# Side-chain swaps in an antibody Fv designed against a STAS domain-containing protein

The target was a STAS domain-containing protein from unclassified Candidatus Riflebacteria.

Target sequence: MSGNINYKFTDKVFIAEIAGYAELTLMEGLVEKFFEKLDEDFTDFVFNFARMTLINSSALGKLLEIISEGMGRDGVKILFCSIPATSKLGMASLGILDYVEEFASVEEALLRLKSA

Starting Fv, with heavy and light chains each numbered sequentially: VH: QVQLLESGGKLVKPGGSLRLSCAASGFTINDYLMIWIRQAPGKGLEWISYILKNSNSSIYADSLMGRFTISRDNAKNSLYLQMNSLRTEDTAVYYCARPGPPKLMKGIRHRGMDHWGQGTLVTVSS VL: DIVMTQSPLSLPVTPGEPASISCRSSQSLVFYEGYSNLEWYLQKPGQSPQLLIYLVSFRFSGVPDRFSGSGSGTDFTLKISRVEAEDAGVYYCMQMLFAPITFGGGTKVEIK

Predicted structure:
């Protein structure tokens, strides 16, 4: 069971594609990268779950940590893309989905950022 | 006050169809995760389906084999369960339920299914 | 699927005596340090289920303080310090962090 994250940092837009099994170790890495770019004054954060196959409770907790920090920063936007339907329950149950905008694809999320 | 009221349960023959309704009052149904749960006579609670807020994702128990569809009508503030190809093992009391909204603090807290309807009985018998 | 296993299945209790109900999940429900997503419900005879406890140990509004929950990870306990007649019914643990939503098999508390 392995996962990875592919990052792209273009025009101060943070894009992370989460793939495979999202568990504590993988998501600790995501949190570290998120804080690093937050400190570099990035304000537009896109998390793409299109290739994520499974998420455990600890990983959900790390997403919650990201949301809590982003809410404390003026102008920060957090967009989630392509969340697998079976993974949405945990995010909804923890309130994560109340603080992000959801999109069917990363392309739609990027269009949303341009129109803002 | 928040209330949920199921209706539509009745006696149907195997292979038949039936639509259950859950009327919500005291809150806007589109703003909440909504859940159907059933309980066969003398048995425990079994989750059937849920629909996320804004009606953009719904999931079903695998045992339903695609025979049931959850939906909501925001103008009527109501949740529905369309049941097709009914079988005798679908005989149960059907409940709709609403979890409370999560509360964002230091660590968001979920507050469980704090409101349930009274249930509506579906009997599938030949 | 997360399997929720309760014990005992049946628990006859003399009024005024304590009761204890166990729930075990097949995977950890810890989502944050000190927090697990585990809920307890009571279904009184002829009624709909009602929420008693959420997040392992938080009593829902109106639930008497004789009810307490404890545990973490995969092992959870519901205790009633002094059982009253109105506590009769079937108790269920439940998780809704992972689809499918799953309940324990239930523990029937009967007043002797």
């Amino acid at each position: 069971m392995s996962g990875n994250i592919n990052y792209k940092f273009t025009d101060k837009v943070f894009i992370a594609e989460i793939a495979g099994y999202a568990e504590l170790t993988l998501m600790e890495g995501l949190v570290e990268k998120f804080f690093e770019k937050l400190d570099e004054d990035f304000t537009d954060f896109v998390f793409n779950f299109a290739r994520m196959t499974l998420i455990n409770s600890s990983a959900l907790g790390k997403l919650l940590e990201i949301i809590s920090e982003g809410m404390g920063r003026d102008g920060v936007k957090i967009l989630f893309c392509s969340i697998p339907a079976t993974s949405k329950l945990g995010m909804a149950s923890l309130g994560i989905l109340d603080y992000v905008e959801e999109f069917a694809s990363v392309e739609e999320a990027l269009l949303r950022l341009k129109s803002a | 006050q928040v209330q949920l009221l199921e209706s539509g349960g009745k006696l149907v023959k195997p292979g038949g169809s039936l639509r259950l309704s859950c009327a919500a009052s005291g809150f806007t149904i589109n703003d909440y995760l909504m859940i159907w749960i059933r309980q066969a006579p003398g048995k425990g609670l079994e989750w059937i389906s849920y629909i996320l807020k804004n009606s953009n994702s719904s999931i079903y128990a695998d045992s339903l084999m695609g025979r049931f569809t959850i939906s909501r009508d925001n103008a009527k503030n109501s949740l529905y369960l369309q049941m097709n190809s009914l079988r005798t093992e679908d005989t149960a009391v059907y409940y709709c339920a609403r979890p409370g909204p999560p509360k964002l603090m230091k660590g968001i807290r979920h507050r469980g299914m704090d409101h349930w309807g009274q249930g509506t009985l579906v009997t599938v018998s030949s | 699927d997360i399997v929720m296993t309760q014990s005992p299945l049946s628990l006859p209790v003399t009024p005024g005596e304590p009761a204890s109900i166990s729930c075990r999940s097949s995977q950890s429900l810890v989502f944050y340090e000190g927090y697990s997503n585990l809920e307890w419900y009571l279904q009184k005879p002829g009624q709909s289920p009602q929420l008693l406890i959420y997040l392992v140990s938080f009593r829902f509004s109106g639930v008497p303080d004789r009810f307490s929950g404890s545990g973490s990870g995969t092992d959870f306990t519901l205790k009633i310090s002094r059982v009253e007649a109105e506590d009769a019914g079937v108790y269920y643990c439940m998780q809704m962090l992972f689809a499918p939503i799953t309940f324990g098999g239930g523990t029937k508390v009967e007043i002797k």

All structures and binding changes here were computed from modelled interfaces, and none was measured.

## Light Val30 to Ile

The light Val30 to Ile mutant was predicted to bind the target about as well as the starting sequence. Both residues hydrogen-bonded to target Ser57 through the CDR-L1 backbone, a contact that needs no particular side chain. The swap was not kept.

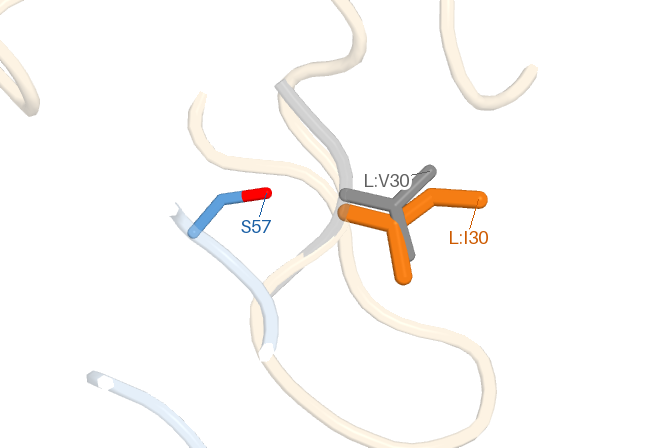
Light Val30 to Ile beside target Ser57, with the old side chain gray, the new one orange and the target blue. Only one of the repeated predictions is pictured each time, with dashes for its possible hydrogen bonds; the discussion ignores those that don't recur across predictions.

## Heavy Leu52 to Phe

Swapping heavy Leu52 to Phe left the predicted interaction essentially unchanged. In CDR-H2, leucine had rested against target Lys88, and the larger ring also reached Leu89. Heavy Gly107 gained a backbone hydrogen bond to target Ser68, while light Ser28 lost one to target Ser57. These changes may have cancelled, and leucine stayed.

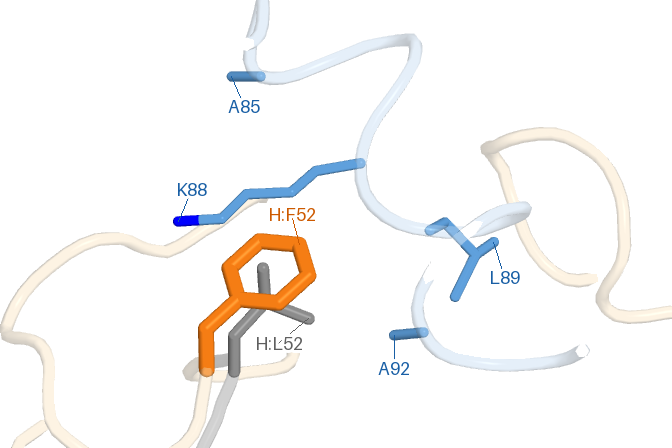
Heavy Leu52 to Phe with target Ala85, Lys88, Leu89 and Ala92.

## Heavy Arg109 to Leu and heavy Arg111 to Tyr

Heavy Arg109 was changed to Leu and heavy Arg111 to Tyr, and predicted binding improved. Neither CDR-H3 arginine had held a lasting contact with the target. Leu109 grazed target Leu64 and Leu94, while Tyr111 made no consistent contact in this model. Removing positive charge near a hydrophobic surface may have helped, but the two contributions could not be separated. This mutant became the parent sequence.

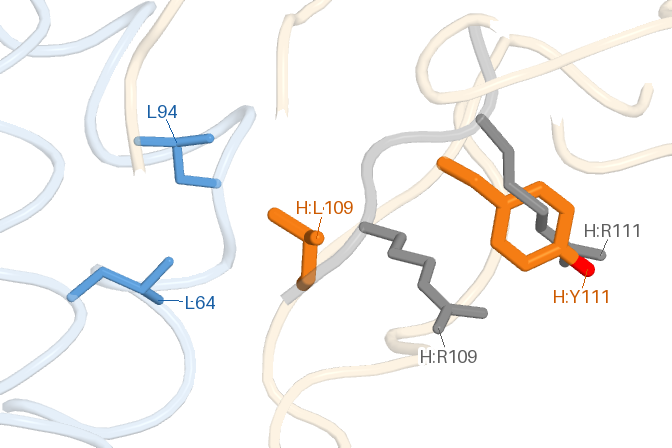
Heavy Arg109 to Leu and Arg111 to Tyr with target Leu64 and Leu94.

## Heavy His110 to Ile and light Met96 to Ser

With heavy His110 swapped to Ile and light Met96 to Ser, the mutant was a far worse predicted binder than the parent sequence. Ile110 lost the histidine's faint contact with target Ser93. In CDR-L3, Ser96 kept the backbone hydrogen bond to Ser93 but gave up methionine's packing against target Leu89. Uncovering that leucine plausibly cost more than a new contact between heavy Leu109 and target Tyr99 returned. Both swaps were dropped.

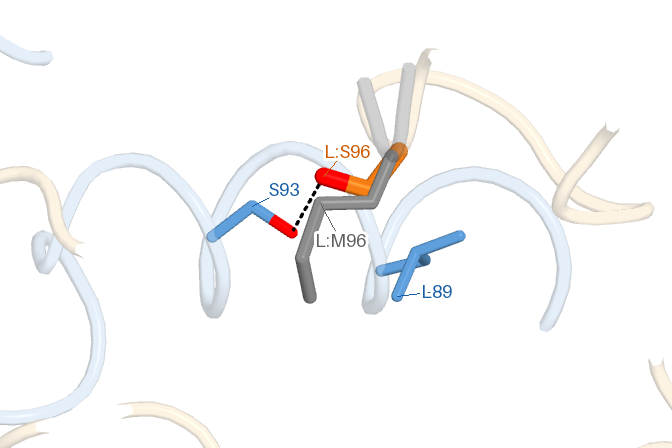
Light Met96 to Ser with target Leu89 and Ser93.

## Light Val30 to Glu

The light Val30 to Glu swap strengthened the modelled interaction. Glutamate made the same backbone hydrogen bond to target Ser57 as valine and isoleucine, so the local contacts did not explain the gain. The new contacts arose in CDR-H3, where heavy Leu109 settled against target Gly95 and Tyr99, and heavy Tyr111 hydrogen-bonded to target Asp98. Glu30 joined the parent sequence.

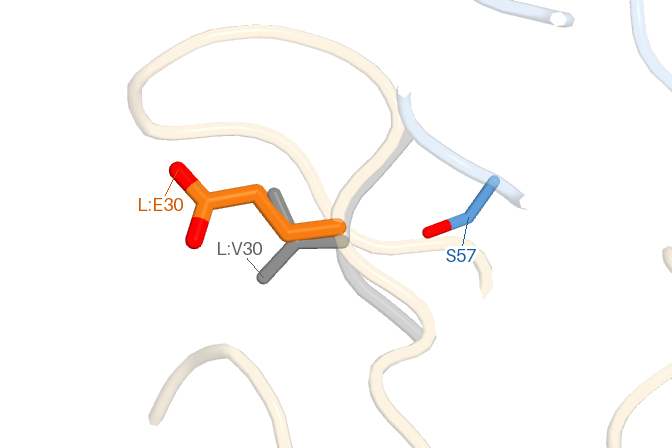
Light Val30 to Glu beside target Ser57.

## Heavy Pro102 to Ile

Heavy Pro102 was changed to Ile, and the computed result was stronger binding. Proline had only brushed target Asp98, and isoleucine stayed clear of the target. Further along CDR-H3, however, heavy Gly107 gained a backbone hydrogen bond to target Tyr99, and heavy Ile108 reached target Ile67 and Ser68, while heavy Leu109 loosened from target Gly95 and Tyr99. Proline restricts the backbone, so its removal may have let the loop find a better fit. The swap was carried forward.

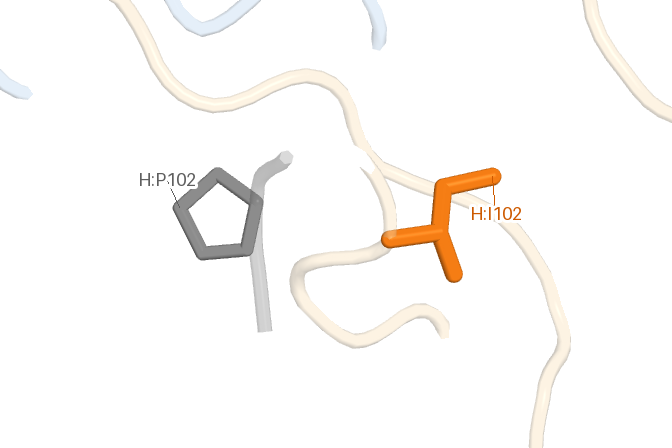
Heavy Pro102 to Ile, with the old binder overlaid on the new pose and no target residue near enough to draw.

## Heavy Ile108 to Tyr and light Glu30 to Leu

The mutant carrying heavy Ile108 to Tyr and light Glu30 to Leu was expected to bind less well than the parent sequence. Ile108 had nestled among target Leu64, Ile67, Ser68, Met71, Gly95 and Tyr99. Tyrosine retained only Leu64 and Tyr99, suggesting that a flat ring fitted this patch less well than a branched aliphatic group. Light Leu30 kept the bond to target Ser57 but lost a backbone hydrogen bond that Glu30 now made with target Ser58. Either swap could have been responsible, and neither was kept.

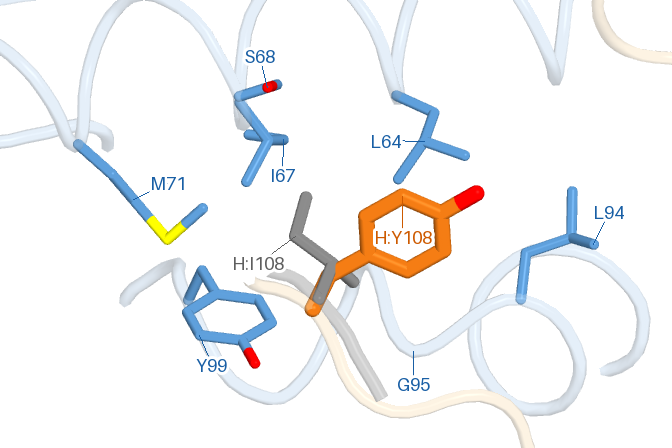
Heavy Ile108 to Tyr with target Leu64, Ile67, Ser68, Met71, Leu94, Gly95 and Tyr99.

## Heavy Tyr111 to Trp

Swapping heavy Tyr111 to Trp weakened the predicted interaction. In the parent sequence, tyrosine lay against target Ser93, Gly95 and Asp98, with a backbone hydrogen bond to Ser93 and another hydrogen bond to Asp98. Tryptophan preserved these contacts except for Gly95. Heavy Gly107 also lost its bond to target Tyr99, and light Tyr32 left target Leu64. The bulkier ring may have displaced neighbouring residues, and tyrosine stayed.

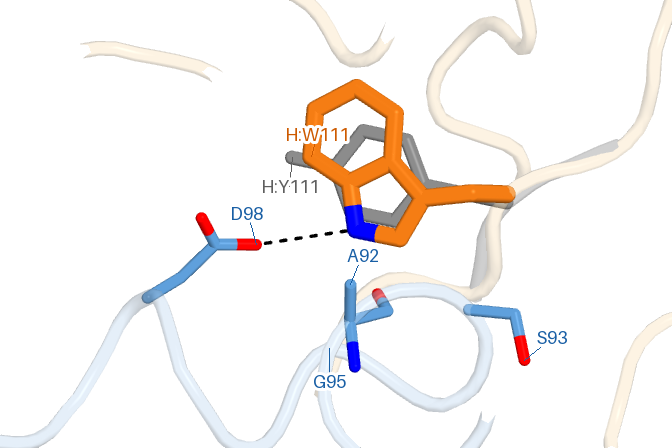
Heavy Tyr111 to Trp with target Ala92, Ser93, Gly95 and Asp98.

## Heavy Gly107 to Ala and light Leu97 to Tyr

Heavy Gly107 was changed to Ala and light Leu97 to Tyr, and predicted binding fell sharply. Ala107 lacked glycine's backbone bond to target Tyr99, and neighbouring Ile108 lost target Leu64, Ile67 and Ser68. Glycine may have allowed a loop shape that alanine disfavored. Light Tyr97 kept the backbone bond to target Gly90 but traded hydrophobic Leu94 for polar Ser57. Contacts gained by heavy Tyr50, Lys53 and Met105 evidently did not compensate, and both swaps were discarded.

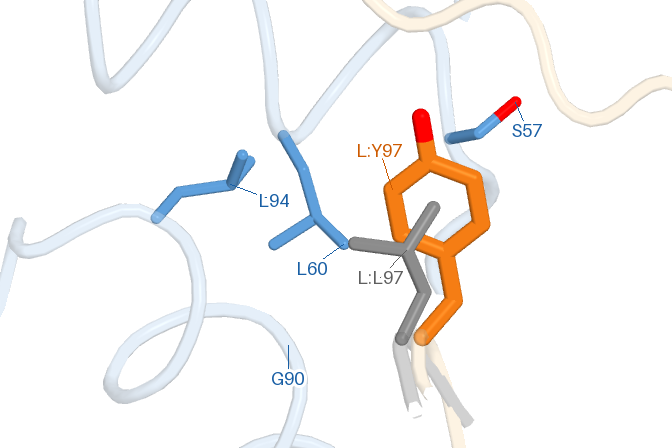
Light Leu97 to Tyr with target Ser57, Leu60, Gly90 and Leu94.

## Heavy Tyr111 to Arg and light Phe31 to Tyr

Combining heavy Tyr111 to Arg with light Phe31 to Tyr gave a much poorer predicted binder than the parent sequence. Arginine held none of Tyr111's contacts, despite the nearby negative charge of target Asp98, and heavy Ile108 lost target Ile67, Gly95 and Tyr99. Light Tyr31 kept phenylalanine's contacts with target Leu64 and Leu94 and added Ser57 and Gly61. Arg111 was therefore the likelier cause, although a penalty for burying the new hydroxyl remained possible. Neither swap was retained.

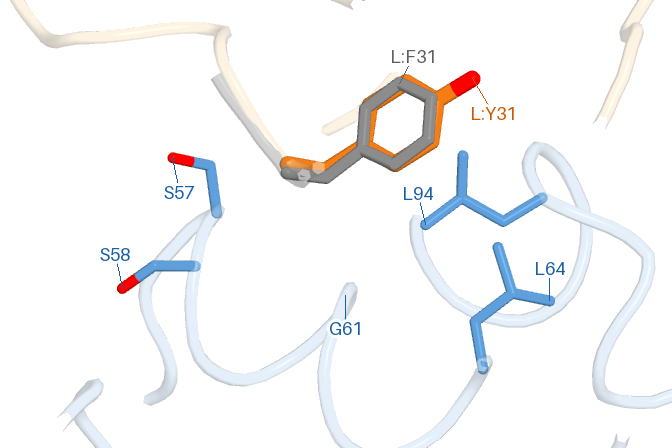
Light Phe31 to Tyr with target Ser57, Ser58, Gly61, Leu64 and Leu94.

## Heavy Leu33 to Asn and light Phe98 to Asp

Swapping heavy Leu33 to Asn and light Phe98 to Asp weakened the computed interaction. In CDR-H1, Leu33 had skimmed target Leu89 and Ala92, whereas asparagine skimmed only Ala92. Light Phe98 had covered target Asn56 and Ser57, but aspartate merely grazed Leu89, a poor partner for a charge. Backbone bonds from light Glu30 to target Ser58 and light Leu97 to target Gly90 also disappeared. Losing the ring may have loosened the light chain's hold, though that swap was not tested alone. The parent sequence stood.

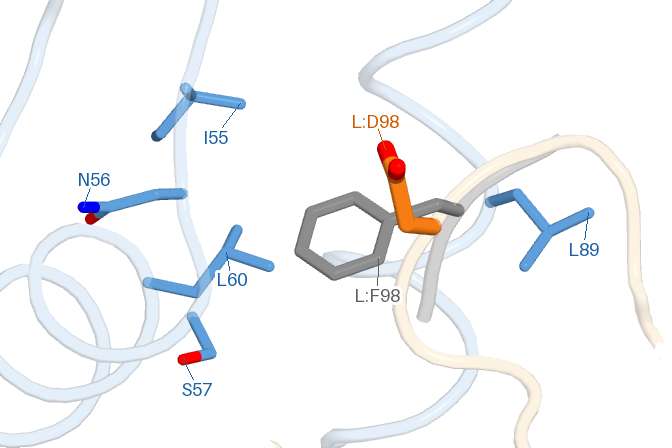
Light Phe98 to Asp with target Ile55, Asn56, Ser57, Leu60 and Leu89.

## Light Asn37 to Leu

Light Asn37 was changed to Leu, with no net effect on predicted binding. This CDR-L1 asparagine had lightly touched target Ser93 and Leu94. Leucine sat more firmly against Leu94, and heavy His110 gained contact with target Leu64 and a hydrogen bond to the Leu94 backbone. The contacts did not explain the lack of benefit, and the swap was not kept.

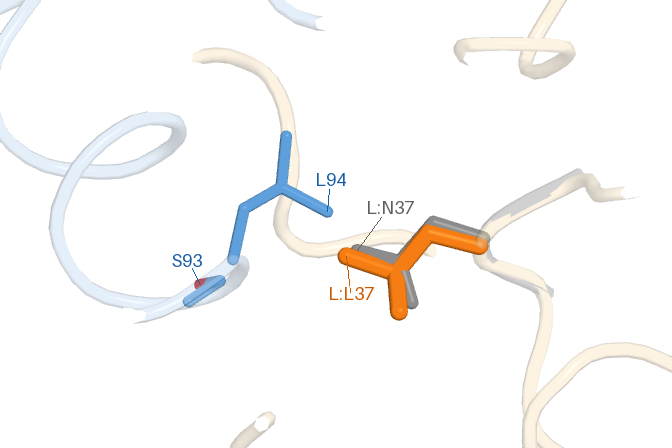
Light Asn37 to Leu with target Ser93 and Leu94.

## Heavy Leu109 to Pro and heavy His110 to Arg

The mutant with heavy Leu109 to Pro and heavy His110 to Arg was a worse predicted binder than the parent sequence. Proline lost leucine's glancing contacts, while Arg110 shifted from target Leu94 to Ser93 and hydrogen-bonded to its backbone. Heavy Ile102 and Leu104 gained contacts, but heavy Gly107 lost its bond to target Tyr99, and heavy Ile108 left target Leu64 and Ile67. Either the rigid proline or the long, charged arginine may have reshaped CDR-H3. Both were dropped.

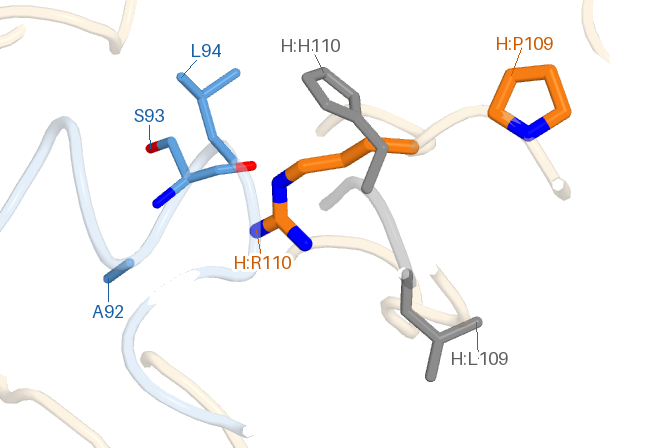
Heavy Leu109 to Pro and His110 to Arg with target Ala92, Ser93 and Leu94.

## Heavy His110 to Ile and light Asn37 to Lys

Swapping heavy His110 to Ile and light Asn37 to Lys strengthened the predicted interaction, and both swaps were kept. Ile110 took over histidine's contact with target Leu94, offering it a fully nonpolar partner. Light Lys37 lay firmly against both Ser93 and Leu94, perhaps through its long hydrocarbon stem, although light Tyr32 lost target Leu64. Neither swap could be credited alone. Ile110's presence here pointed to light Met96 to Ser as the cause of the earlier large loss, though the parent sequence had since changed.

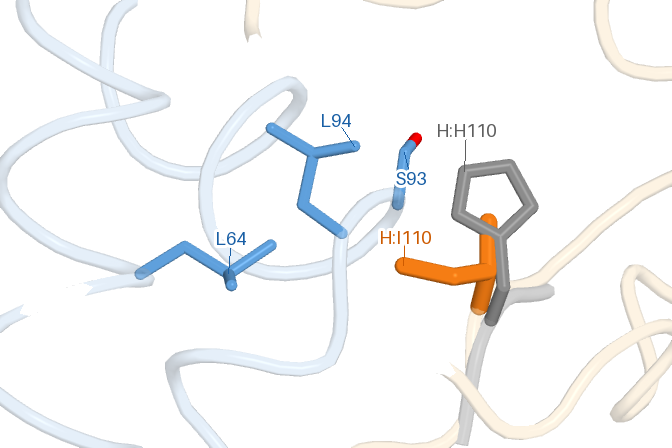
Heavy His110 to Ile with target Leu64, Ser93 and Leu94.

## The final design

The best design carried heavy Pro102 to Ile, Arg109 to Leu, His110 to Ile and Arg111 to Tyr, with light Val30 to Glu and Asn37 to Lys. It was predicted to bind far better than the starting Fv, through a confidently modelled interface.

Final sequence: VH: QVQLLESGGKLVKPGGSLRLSCAASGFTINDYLMIWIRQAPGKGLEWISYILKNSNSSIYADSLMGRFTISRDNAKNSLYLQMNSLRTEDTAVYYCARPGPIKLMKGILIYGMDHWGQGTLVTVSS VL: DIVMTQSPLSLPVTPGEPASISCRSSQSLEFYEGYSKLEWYLQKPGQSPQLLIYLVSFRFSGVPDRFSGSGSGTDFTLKISRVEAEDAGVYYCMQMLFAPITFGGGTKVEIK

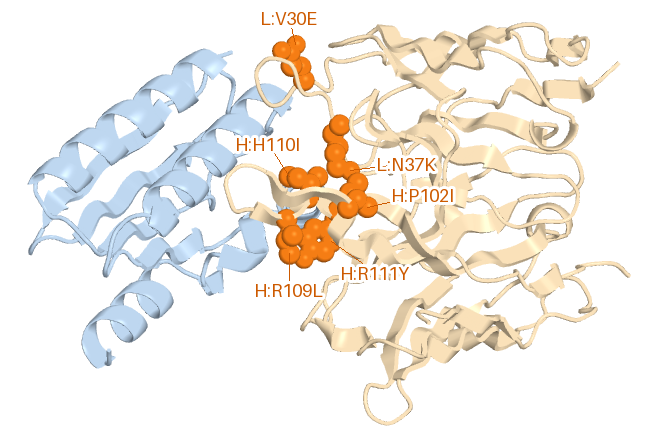
The final complex, with the target pale blue, the binder pale orange and the changed side chains as orange spheres.

## What the predictions favored against this target

The predictions favored nonpolar cover for the target's largely helical site. Branched heavy Ile108 suited the patch formed by target Leu64, Ile67, Met71 and Tyr99. Target Leu94 was covered by heavy Ile110 and light Phe31, Lys37 and Leu97, and target Leu89 by heavy Tyr50 and light Met96 and Ile101. The ring of light Phe98 covered target Asn56 and Ser57.

Among the polar contacts, tyrosine was the best residue tried at heavy 111, spanning target Ser93, Gly95 and Asp98. Heavy Lys53 also formed a salt bridge with Asp98, though it was never varied. Binder backbone groups bonded to target Ser57, Ser68, Gly90, Ser93 and Tyr99. Glutamate at light 30 and isoleucine at heavy 102 were favored, apparently through indirect effects.

Added bulk brought no predicted gain at heavy 52 and a loss at heavy 111. With less certainty, because the swaps came in pairs, the predictions argued against small polar residues at light 96 and 98, tyrosine at heavy 108 or light 97, arginine at heavy 109 to 111, and stiffening CDR-H3 by replacing Gly107 or introducing proline.